Q: The target is an acetyltransferase from Gammaproteobacteria: MLIKKAVSLLQLLHSQVIYKFCMKSFGSKSRIISPMLIVNPKYIEIGRGVLIRDGLRLEVVDPQNDVVISIGDNVNIEQNCHIIGRVRVSIGDNVTITGNCSIVDVSHPYEDINDKTKIGQRISNVAQPVIIGDGTFIGFGSHISPGVTIGKHCVVGAGAVVTRSIPDYSVVAGIPAKIIKRFSFEDNEWINIAS

The starting binder is a nanobody, numbered sequentially along its chain: QVKLEESGGGLVQAGRSLRLSCAASEHLDSLASVGWFRQAPGKERESVAVIYTIVSFTSYADSVKGRFTISRDNAKKTLYLQMNSLKPEDTAVYYCAAEDYERGGEYSWGQGTQVTVSS

Folding the sequences together gives this model.
């Protein structure tokens, strides 16, 4: 539809003016549509051809590095996603993150029952970066926990809560997420995993 | 599970350099991350430097940035920590550690090597 093409072009031009100015880098042909909140954008790098849809919360809190959130090329992030970084959230190339996902590298310690600080105000002093490898698909409504590395060419099933790192070429599902398939290079096929 | 063996610790004067090595039983690229941690007397273990193997990201503690360099030799399955401009505050047991996909992302640890920096 010609109206859709005109709107897309305007969104592109708006993004290229605004976010190239305020982000550490913002690649060509990338768009962020109607974000809910962007905080500390000078610590954020976004590659080329990235499309981020409505409702994004993209936030750097207490930045520990010059680049805290890094998003590669040809990434799609659907509606209402939350990406929150302190140390590093790294999203590779050709990643798809569907709607209502959260990716957070900040955890809140709870073990000291004598500390009067409410848990939500406690921030772990352990670096817990989150890394999502090239070509991975994150299903709708998934949560990626602090300290998780998801390898390349993985599939995270809808509604999964990923609490442990996942090697390349894996399919995971559930709460907490478990590997249900892996690609076997020895057998040249996907193998079902009994958990 | 990956087995890790550190070497290269010792007593060194402040301002001098020391290089730690860690031999791994598996290819380093098969691990999610590999790195160095340290624990000083009476303190909690802290990360010093960590390589995340599938991306171009290496994490350093603020206290060692610019002085320490982590590197690896994949052919030798060996991880290194070059520690320059050492300070008494760097005195600790240094551990090699790896996040192993086969252990569900839990860390495997070496036995540790003592580094003592004298004034």
């Amino acid at each position: 539809m010609l109206i859709k093409k005109a709107v897309s072009l305007l969104q592109l031009l708006h993004s290229q003016v605004i976010y190239k100015f305020c982000m550490k880098s913002f690649g060509s042909k990338s768009r962020i549509i109607s974000p809910m909140l962007i905080v500390n954008p000078k610590y954020i790098e976004i590659g080329r051809g990235v499309l981020i849809r409505d409702g994004l919360r993209l936030e750097v809190v207490d930045p520990q590095n010059d680049v805290v959130i890094s998003i590669g090329d040809n990434v799609n992030i659907e509606q209402n996603c939350h990406i929150i970084g302190r140390v590093r959230v790294s999203i590779g190339d050709n990643v798809t993150i569907t709607g209502n996902c959260s990716i957070v590298d900040v955890s809140h310690p709870y073990e000291d029952i004598n500390d009067k600080t409410k848990i939500g105000q406690r921030i772990s002093n352990v670096a817990q970066p989150v890394i999502i490898g090239d070509g991975t698909f994150i299903g709708f409504g998934s949560h990626i926990s602090p300290g998780v590395t998801i390898g390349k060419h993985c599939v995270v099933g809808a509604g999964a809560v990923v609490t442990r790192s996942i090697p390349d070429y894996s399919v995971v599902a559930g709460i907490p997420a478990k590997i249900i398939k892996r690609f076997s290079f020895e057998d040249n096929e996907w193998i079902n995993i009994a958990s | 599970q990956v087995k890790l063996e550190e070497s290269g610790g010792g007593l060194v004067q402040a301002g001098r350099s020391l290089r730690l090595s860690c031999a791994a039983s598996e290819h380093l690229d098969s691990l999610a991350s590999v790195g160095w941690f340290r624990q000083a007397p009476g303190k909690e273990r802290e990360s010093v430097a960590v390589i995340y193997t599938i991306v171009s990201f290496t994490s350093y503690a603020d206290s060692v940035k610019g002085r320490f360099t982590i590197s690896r030799d994949n052919a030798k399955k060996t991880l290194y920590l070059q520690m320059n401009s050492l300070k008494p505050e760097d005195t600790a047991v240094y551990y090699c550690a790896a996040e192993d996909y086969e252990r569900g992302g839990e860390y495997s640890w070496g036995q540790g090597t003592q580094v003592t920096v004298s004034s």

How does it sit?

A: Its CDR2 loop lays Tyr52, Ile54, Val55 and Phe57 over a largely nonpolar patch around target Pro129 and Ile131. In CDR3, Tyr101 rests on target Ser165, Ile166 and Pro167, while Glu102 and Glu106 form salt bridges with target Arg182 and Arg164, respectively. All structures and outcomes here are model predictions, untested by experiment.

Q: Each trial modifies the best design so far, the incumbent. Is aspartate in place of Arg103 neutral for binding?

A: No, it is predicted to be detrimental. Arg103 only grazes target Arg164, and aspartate finds no lasting partner despite its complementary charge. The contacts leave the loss unexplained.

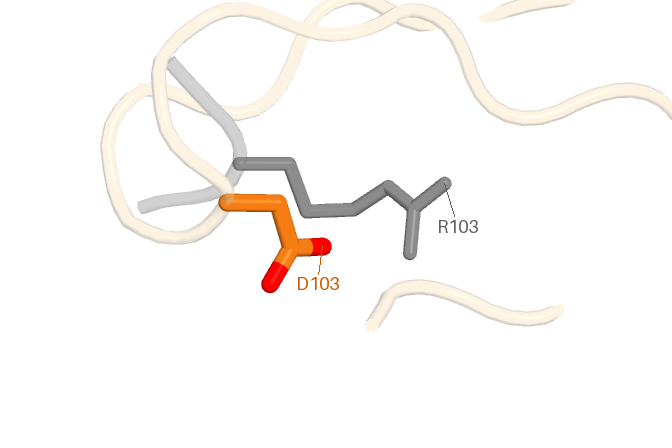
Aspartate in place of Arg103, with no target residue near enough to draw; close-ups show old side chains gray, new ones orange and target residues blue. Here and below, any dashes link polar atoms that lie close in one sampled model; only those that persist from model to model count as bonds in the text.

Q: Do tyrosine in place of Phe57 and leucine in place of Tyr101 compromise recognition?

A: Yes, predicted recognition suffers. Position 57 trades packing on target Pro129 for a hydrogen bond to target Asn65, and position 101 trades target Ser165 for Thr149. Binder Lys65 also loses its hydrogen bond to target Gln64. Either substitution could be responsible.

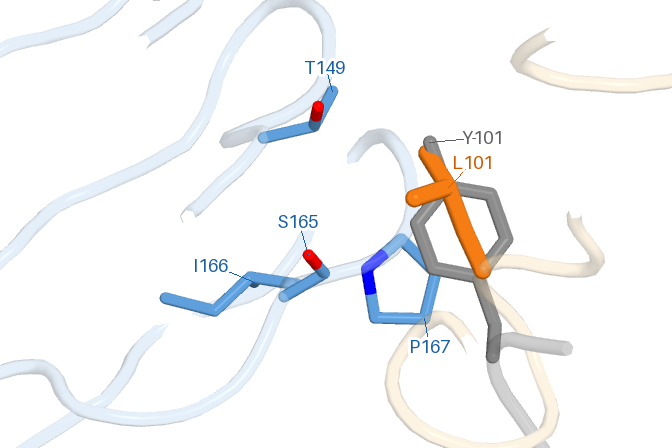
Leucine in place of Tyr101, beside target Thr149, Ser165, Ile166 and Pro167.

Q: With tyrosines in place of Glu99 and Glu106, does the nanobody bind more or less avidly?

A: Far less avidly, the model suggests. The glutamates engage target Ser165 and Arg164, and the variant cannot be placed reliably. Bulky neutral rings may suit this polar edge poorly.

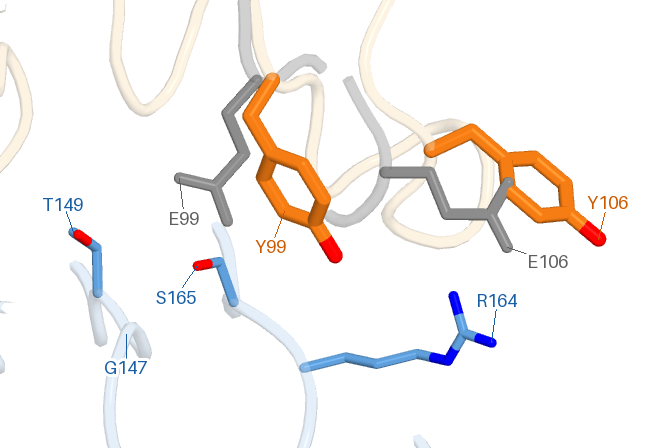
Tyrosines in place of Glu99 and Glu106, overlaid on the earlier pose near target Arg164 and Ser165.

Q: What affinity change is expected from phenylalanine in place of Ser59?

A: A predicted increase, making this the incumbent. Serine hardly reaches target Ala127, whereas the ring lies against both Val87 and Ala127 of the target, probably burying more nonpolar surface.

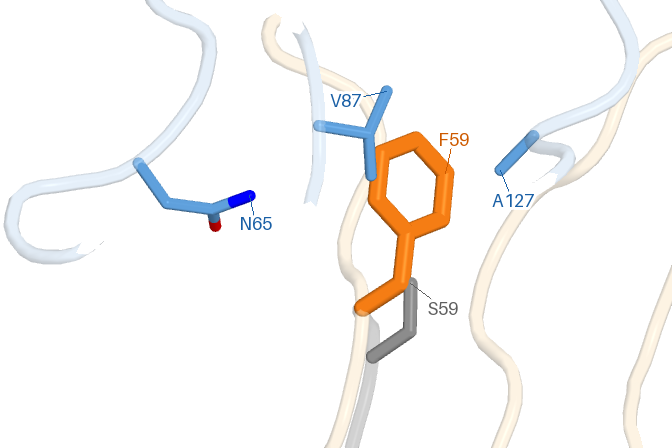
Phenylalanine in place of Ser59, beside target Asn65, Val87 and Ala127.

Q: True or false: with tyrosine in place of Ile54 and phenylalanine in place of Val55, binding falls below the incumbent's.

A: True, modelled binding is much weaker. Both rings still touch target Ile131, but position 54 leaves target Thr149 and Gly151 for Gly133 and the Asp134 backbone, and binder Phe57 loses target Pro129. The added bulk may displace the loop.

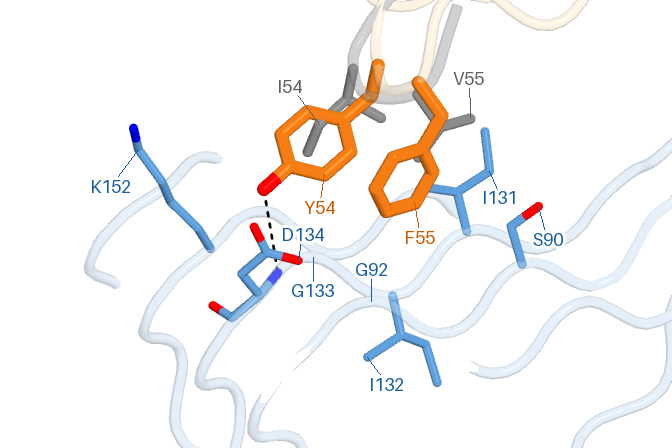
Tyrosine in place of Ile54 and phenylalanine in place of Val55, near target Ser90, Ile131 and Asp134.

Q: Is lysine in place of Val55, with histidine in place of Phe59, a neutral change?

A: No, it is computed to be detrimental. The packing partners remain, while lysine adds a salt bridge to target Asp134 and histidine a hydrogen bond to target Asn65. These gains may not repay the cost of stripping water from polar groups.

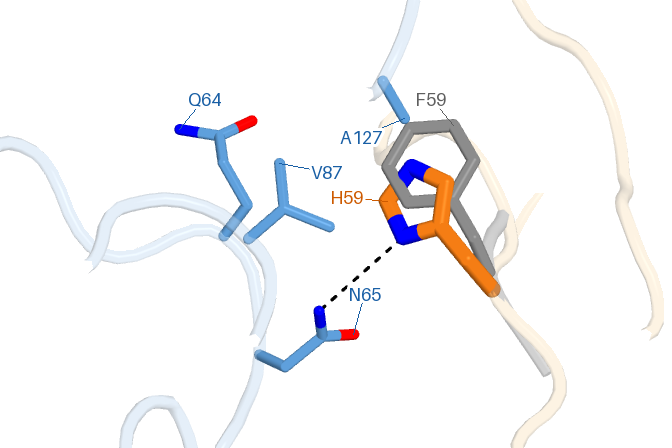
Histidine in place of Phe59, beside target Asn65, Val87 and Ala127.

Q: Does isoleucine in place of Tyr52 compromise recognition?

A: Yes, severely, in the prediction. Tyrosine covers target Pro129 and Ile131, and with isoleucine no dependable pose emerges. The broad ring appears to be an anchor that hydrophobicity alone cannot replace.

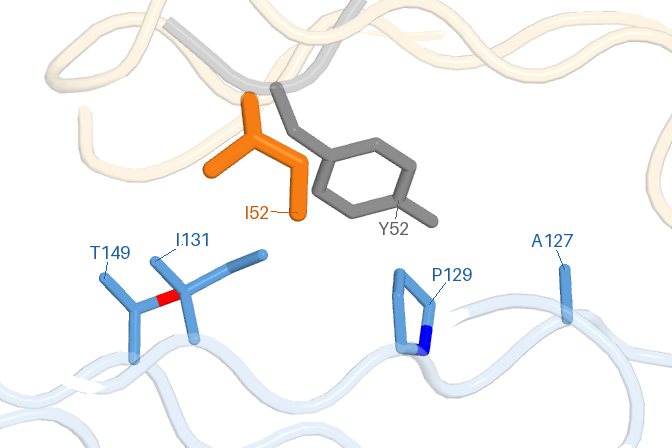
Isoleucine in place of Tyr52, near target Pro129 and Ile131.

Q: With glutamine in place of Glu102 and glutamate in place of Gly104, is binding more or less avid?

A: Apparently neither; predicted binding is about the same, so the incumbent stays. Position 102 exchanges its salt bridge with target Arg182 for hydrogen bonds to target Asp168. Binder Glu104 reaches target Arg164, Pro167 and Ile179, and binder Tyr101 changes partners. Gains and losses plausibly cancel.

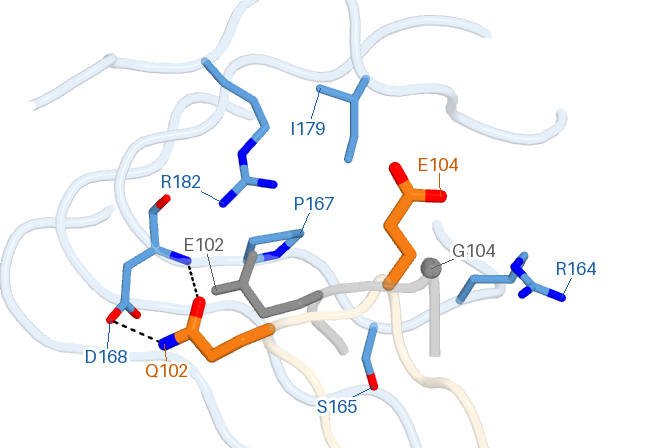
Glutamine in place of Glu102 and glutamate in place of Gly104, near target Arg164, Asp168 and Arg182.

Q: What is the expected affinity change with lysine in place of Ile54 and threonine in place of Tyr101?

A: A computed increase, and both carry forward. Lysine gives up isoleucine's packing on target Ile131, Thr149 and Gly151, while threonine keeps tyrosine's partners and binder Glu102 gains target Pro167. A smaller residue at 101 may help CDR3 settle, but the trial isolates neither substitution.

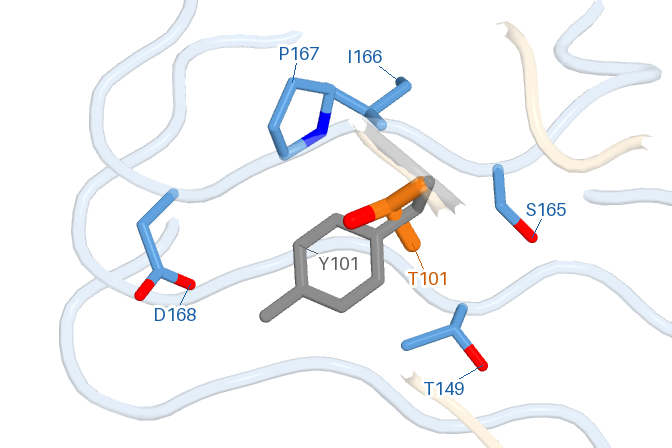
Threonine in place of Tyr101, beside target Ser165, Ile166 and Pro167.

Q: True or false: proline in place of Tyr52, with phenylalanine in place of Glu102, weakens binding.

A: True, predicted binding drops sharply. Proline still meets target Pro129 and Ile131, but phenylalanine merely leans on target Arg182, without a salt bridge. Binder Glu46 and Phe57 also lose packing. The missing charge, the missing tyrosine ring or a constrained backbone could each contribute.

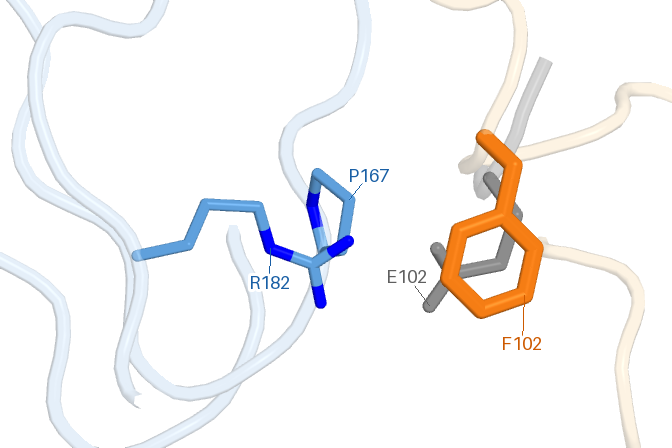
Phenylalanine in place of Glu102, beside target Pro167 and Arg182.

Q: Is serine back in place of Phe59 neutral?

A: No, it is highly detrimental in the model. Packing against target Val87 and Ala127 dwindles to a glancing touch, reinforcing the inference that this patch favors a large nonpolar partner.

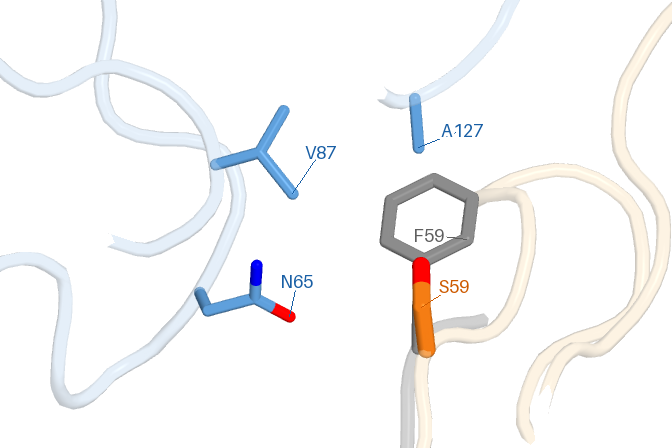
Serine in place of Phe59, near target Val87 and Ala127.

Q: Do lysine in place of Phe57 and aspartate in place of Glu106 compromise recognition?

A: Yes, predicted recognition is much poorer, with no trustworthy pose. In the incumbent, Phe57 nestles among target Asn65, Val87, Arg88 and Pro129, while Glu106 only brushes target Arg164. A positive charge beside target Arg88 is the likelier culprit, though unproven.

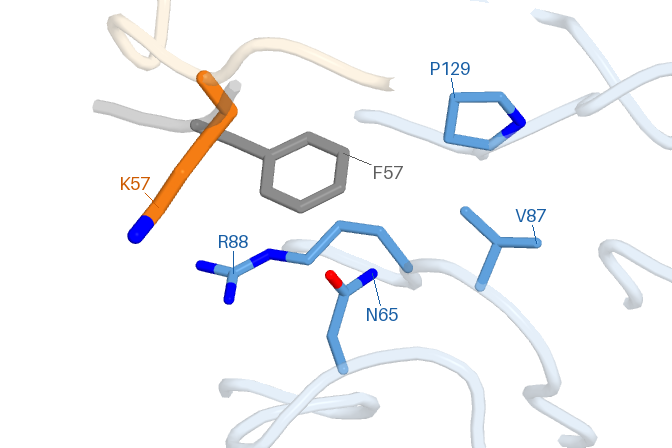
Lysine in place of Phe57, near target Asn65, Val87, Arg88 and Pro129.

Q: With aspartate in place of Phe57 and tyrosine in place of Phe59, is binding more or less avid?

A: Much less avid, by prediction, and the pose becomes uncertain. Both phenylalanines lie against target Val87. Aspartate could in principle pair with target Arg88, but may be a poor exchange for a ring; tyrosine's share is unknown.

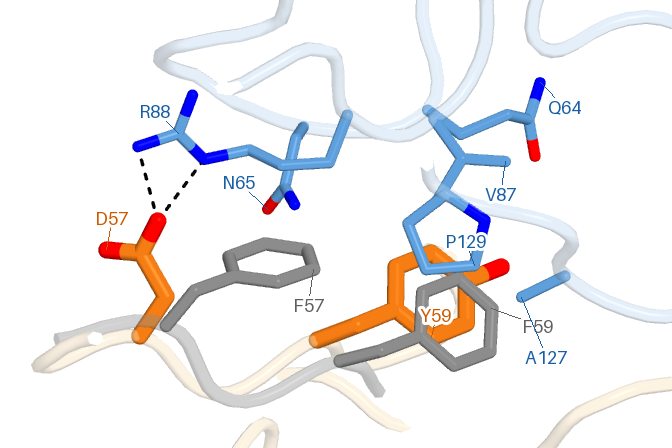
Aspartate in place of Phe57 and tyrosine in place of Phe59, near target Val87, Arg88 and Ala127.

Q: What affinity change is expected with tyrosine in place of Ser56 and arginine in place of Gly104?

A: A large predicted decrease. Serine skims target Arg88, and tyrosine holds on to nothing. Arginine touches target Ser165 but loses glycine's backbone hydrogen bond to target Arg164. Binder Thr101 slips off target Ser165 and Pro167, suggesting a shift that a new salt bridge from binder Lys54 to target Asp168 cannot offset.

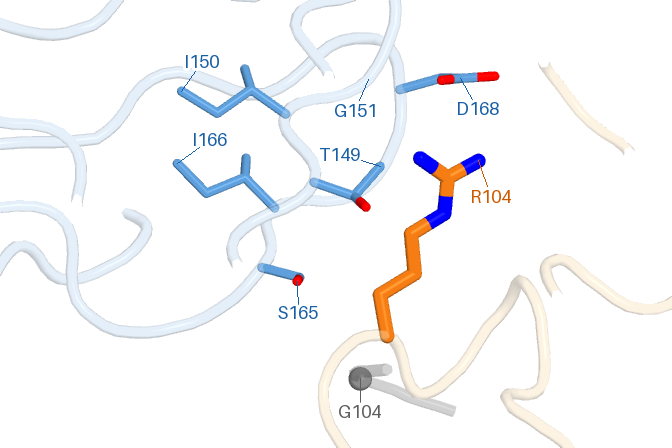
Arginine in place of Gly104, with the earlier binder overlaid on the new pose near target Ser165, Ile166 and Asp168.

Q: True or false: with proline in place of Glu99 and isoleucine in place of Thr101, the nanobody binds less well.

A: False; it is predicted to bind better and becomes the incumbent. Proline forfeits the hydrogen bond to target Ser165, and position 101 swaps target Ile166 for Thr149. The backbones of binder Arg103 and Gly104 now hydrogen-bond to target Arg164 and Ser165, respectively. Proline's stiffness and isoleucine's nonpolar packing may jointly seat the loop.

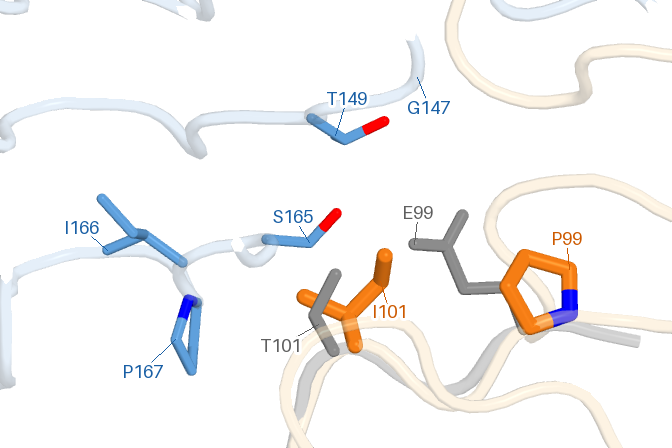
Proline in place of Glu99 and isoleucine in place of Thr101, near target Thr149, Ser165 and Pro167.

Q: Is glutamine in place of Phe57 neutral for binding?

A: No, it is predicted to be very detrimental. Glutamine hydrogen-bonds to the target's Arg88 and Val67 backbone but leaves its Val87, and binder Tyr52 and Val55 lose target Ile131. The phenyl ring seems to support its neighbors' packing too.

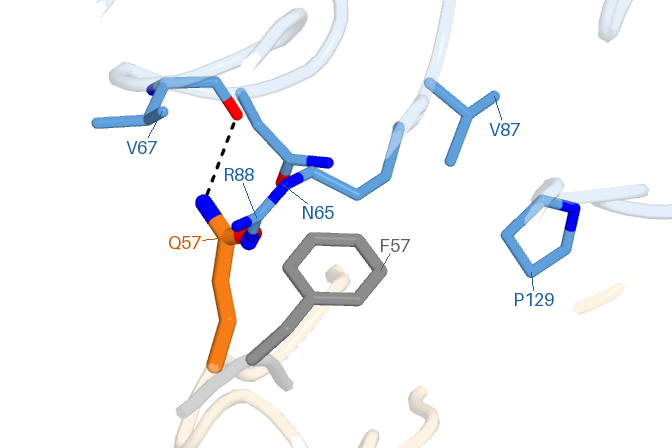
Glutamine in place of Phe57, near target Val67, Val87 and Arg88.

Q: Do prolines in place of Ile101 and Gly104 compromise recognition?

A: Yes, modelled recognition deteriorates greatly, leaving no reliable pose. Isoleucine's packing on target Thr149, Ser165 and Pro167 and glycine's backbone bond to target Ser165 may require a loop shape that prolines disallow.

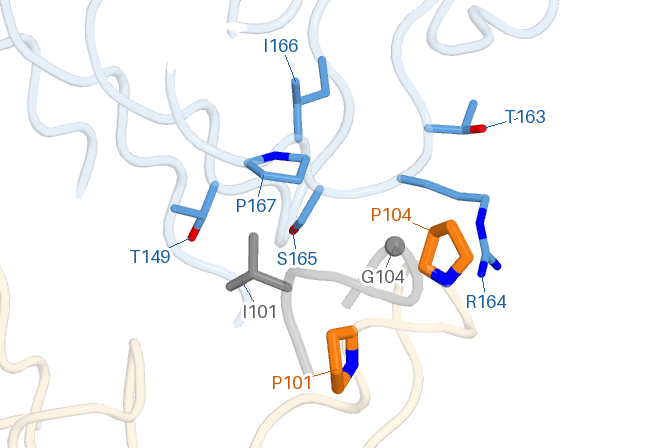
Prolines in place of Ile101 and Gly104, overlaid on the earlier pose near target Thr149, Ser165 and Pro167.

Q: With tyrosines in place of Ser56 and Phe57, is binding more or less avid?

A: Far less avid, the model indicates. Tyr56 finds no stable partner where serine grazes target Arg88. Tyr57 hydrogen-bonds to target Asn65 and exchanges packing on target Val87 for a bond to its backbone. That lost packing may matter, but Tyr56 could also be responsible.

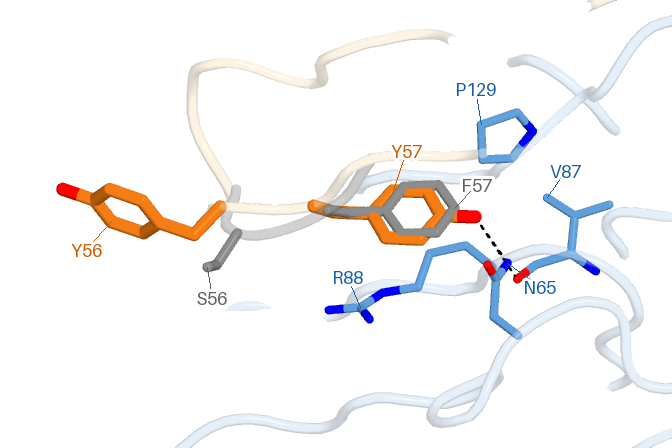
Tyrosines in place of Ser56 and Phe57, near target Asn65, Val87 and Arg88.

Q: Which design is best overall?

A: The one carrying Lys54, Phe59, Pro99 and Ile101, predicted to bind far better than the start, with a confidently modelled interface: QVKLEESGGGLVQAGRSLRLSCAASEHLDSLASVGWFRQAPGKERESVAVIYTKVSFTFYADSVKGRFTISRDNAKKTLYLQMNSLKPEDTAVYYCAAPDIERGGEYSWGQGTQVTVSS

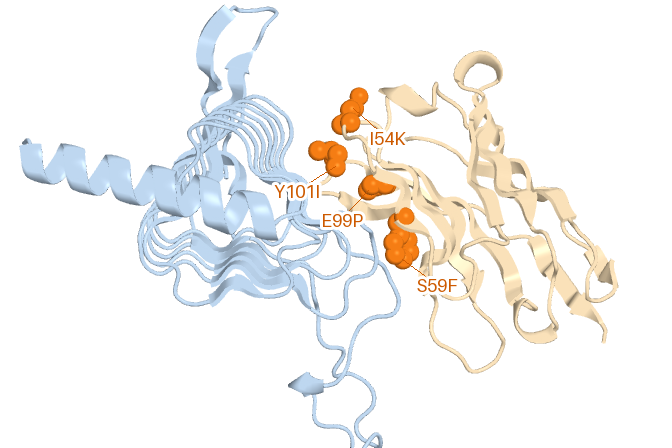
The whole complex, with target pale blue, binder pale orange and side chains differing from the start as orange spheres.

Q: What does this target want from a binder?

A: The predictions favor an aromatic CDR2: Tyr52 on target Pro129 and Ile131, Phe57 on target Val87 and Arg88, and Phe59 on target Val87 and Ala127, supported by compact Val55. In CDR3 they favor a medium-sized nonpolar residue at 101 together with Pro99, Glu102 facing target Arg182, and a backbone at 103 and 104 able to bond with target Arg164 and Ser165. Binder framework residues Glu46, Ser47 and Lys65 add further contacts.

They disfavor replacing Tyr52, making 57 or 59 more polar, and introducing paired rings at 54 and 55 or at 99 and 106, or paired prolines at 101 and 104. In CDR2, extra hydrogen bonds appear to be no substitute for well-fitted nonpolar packing.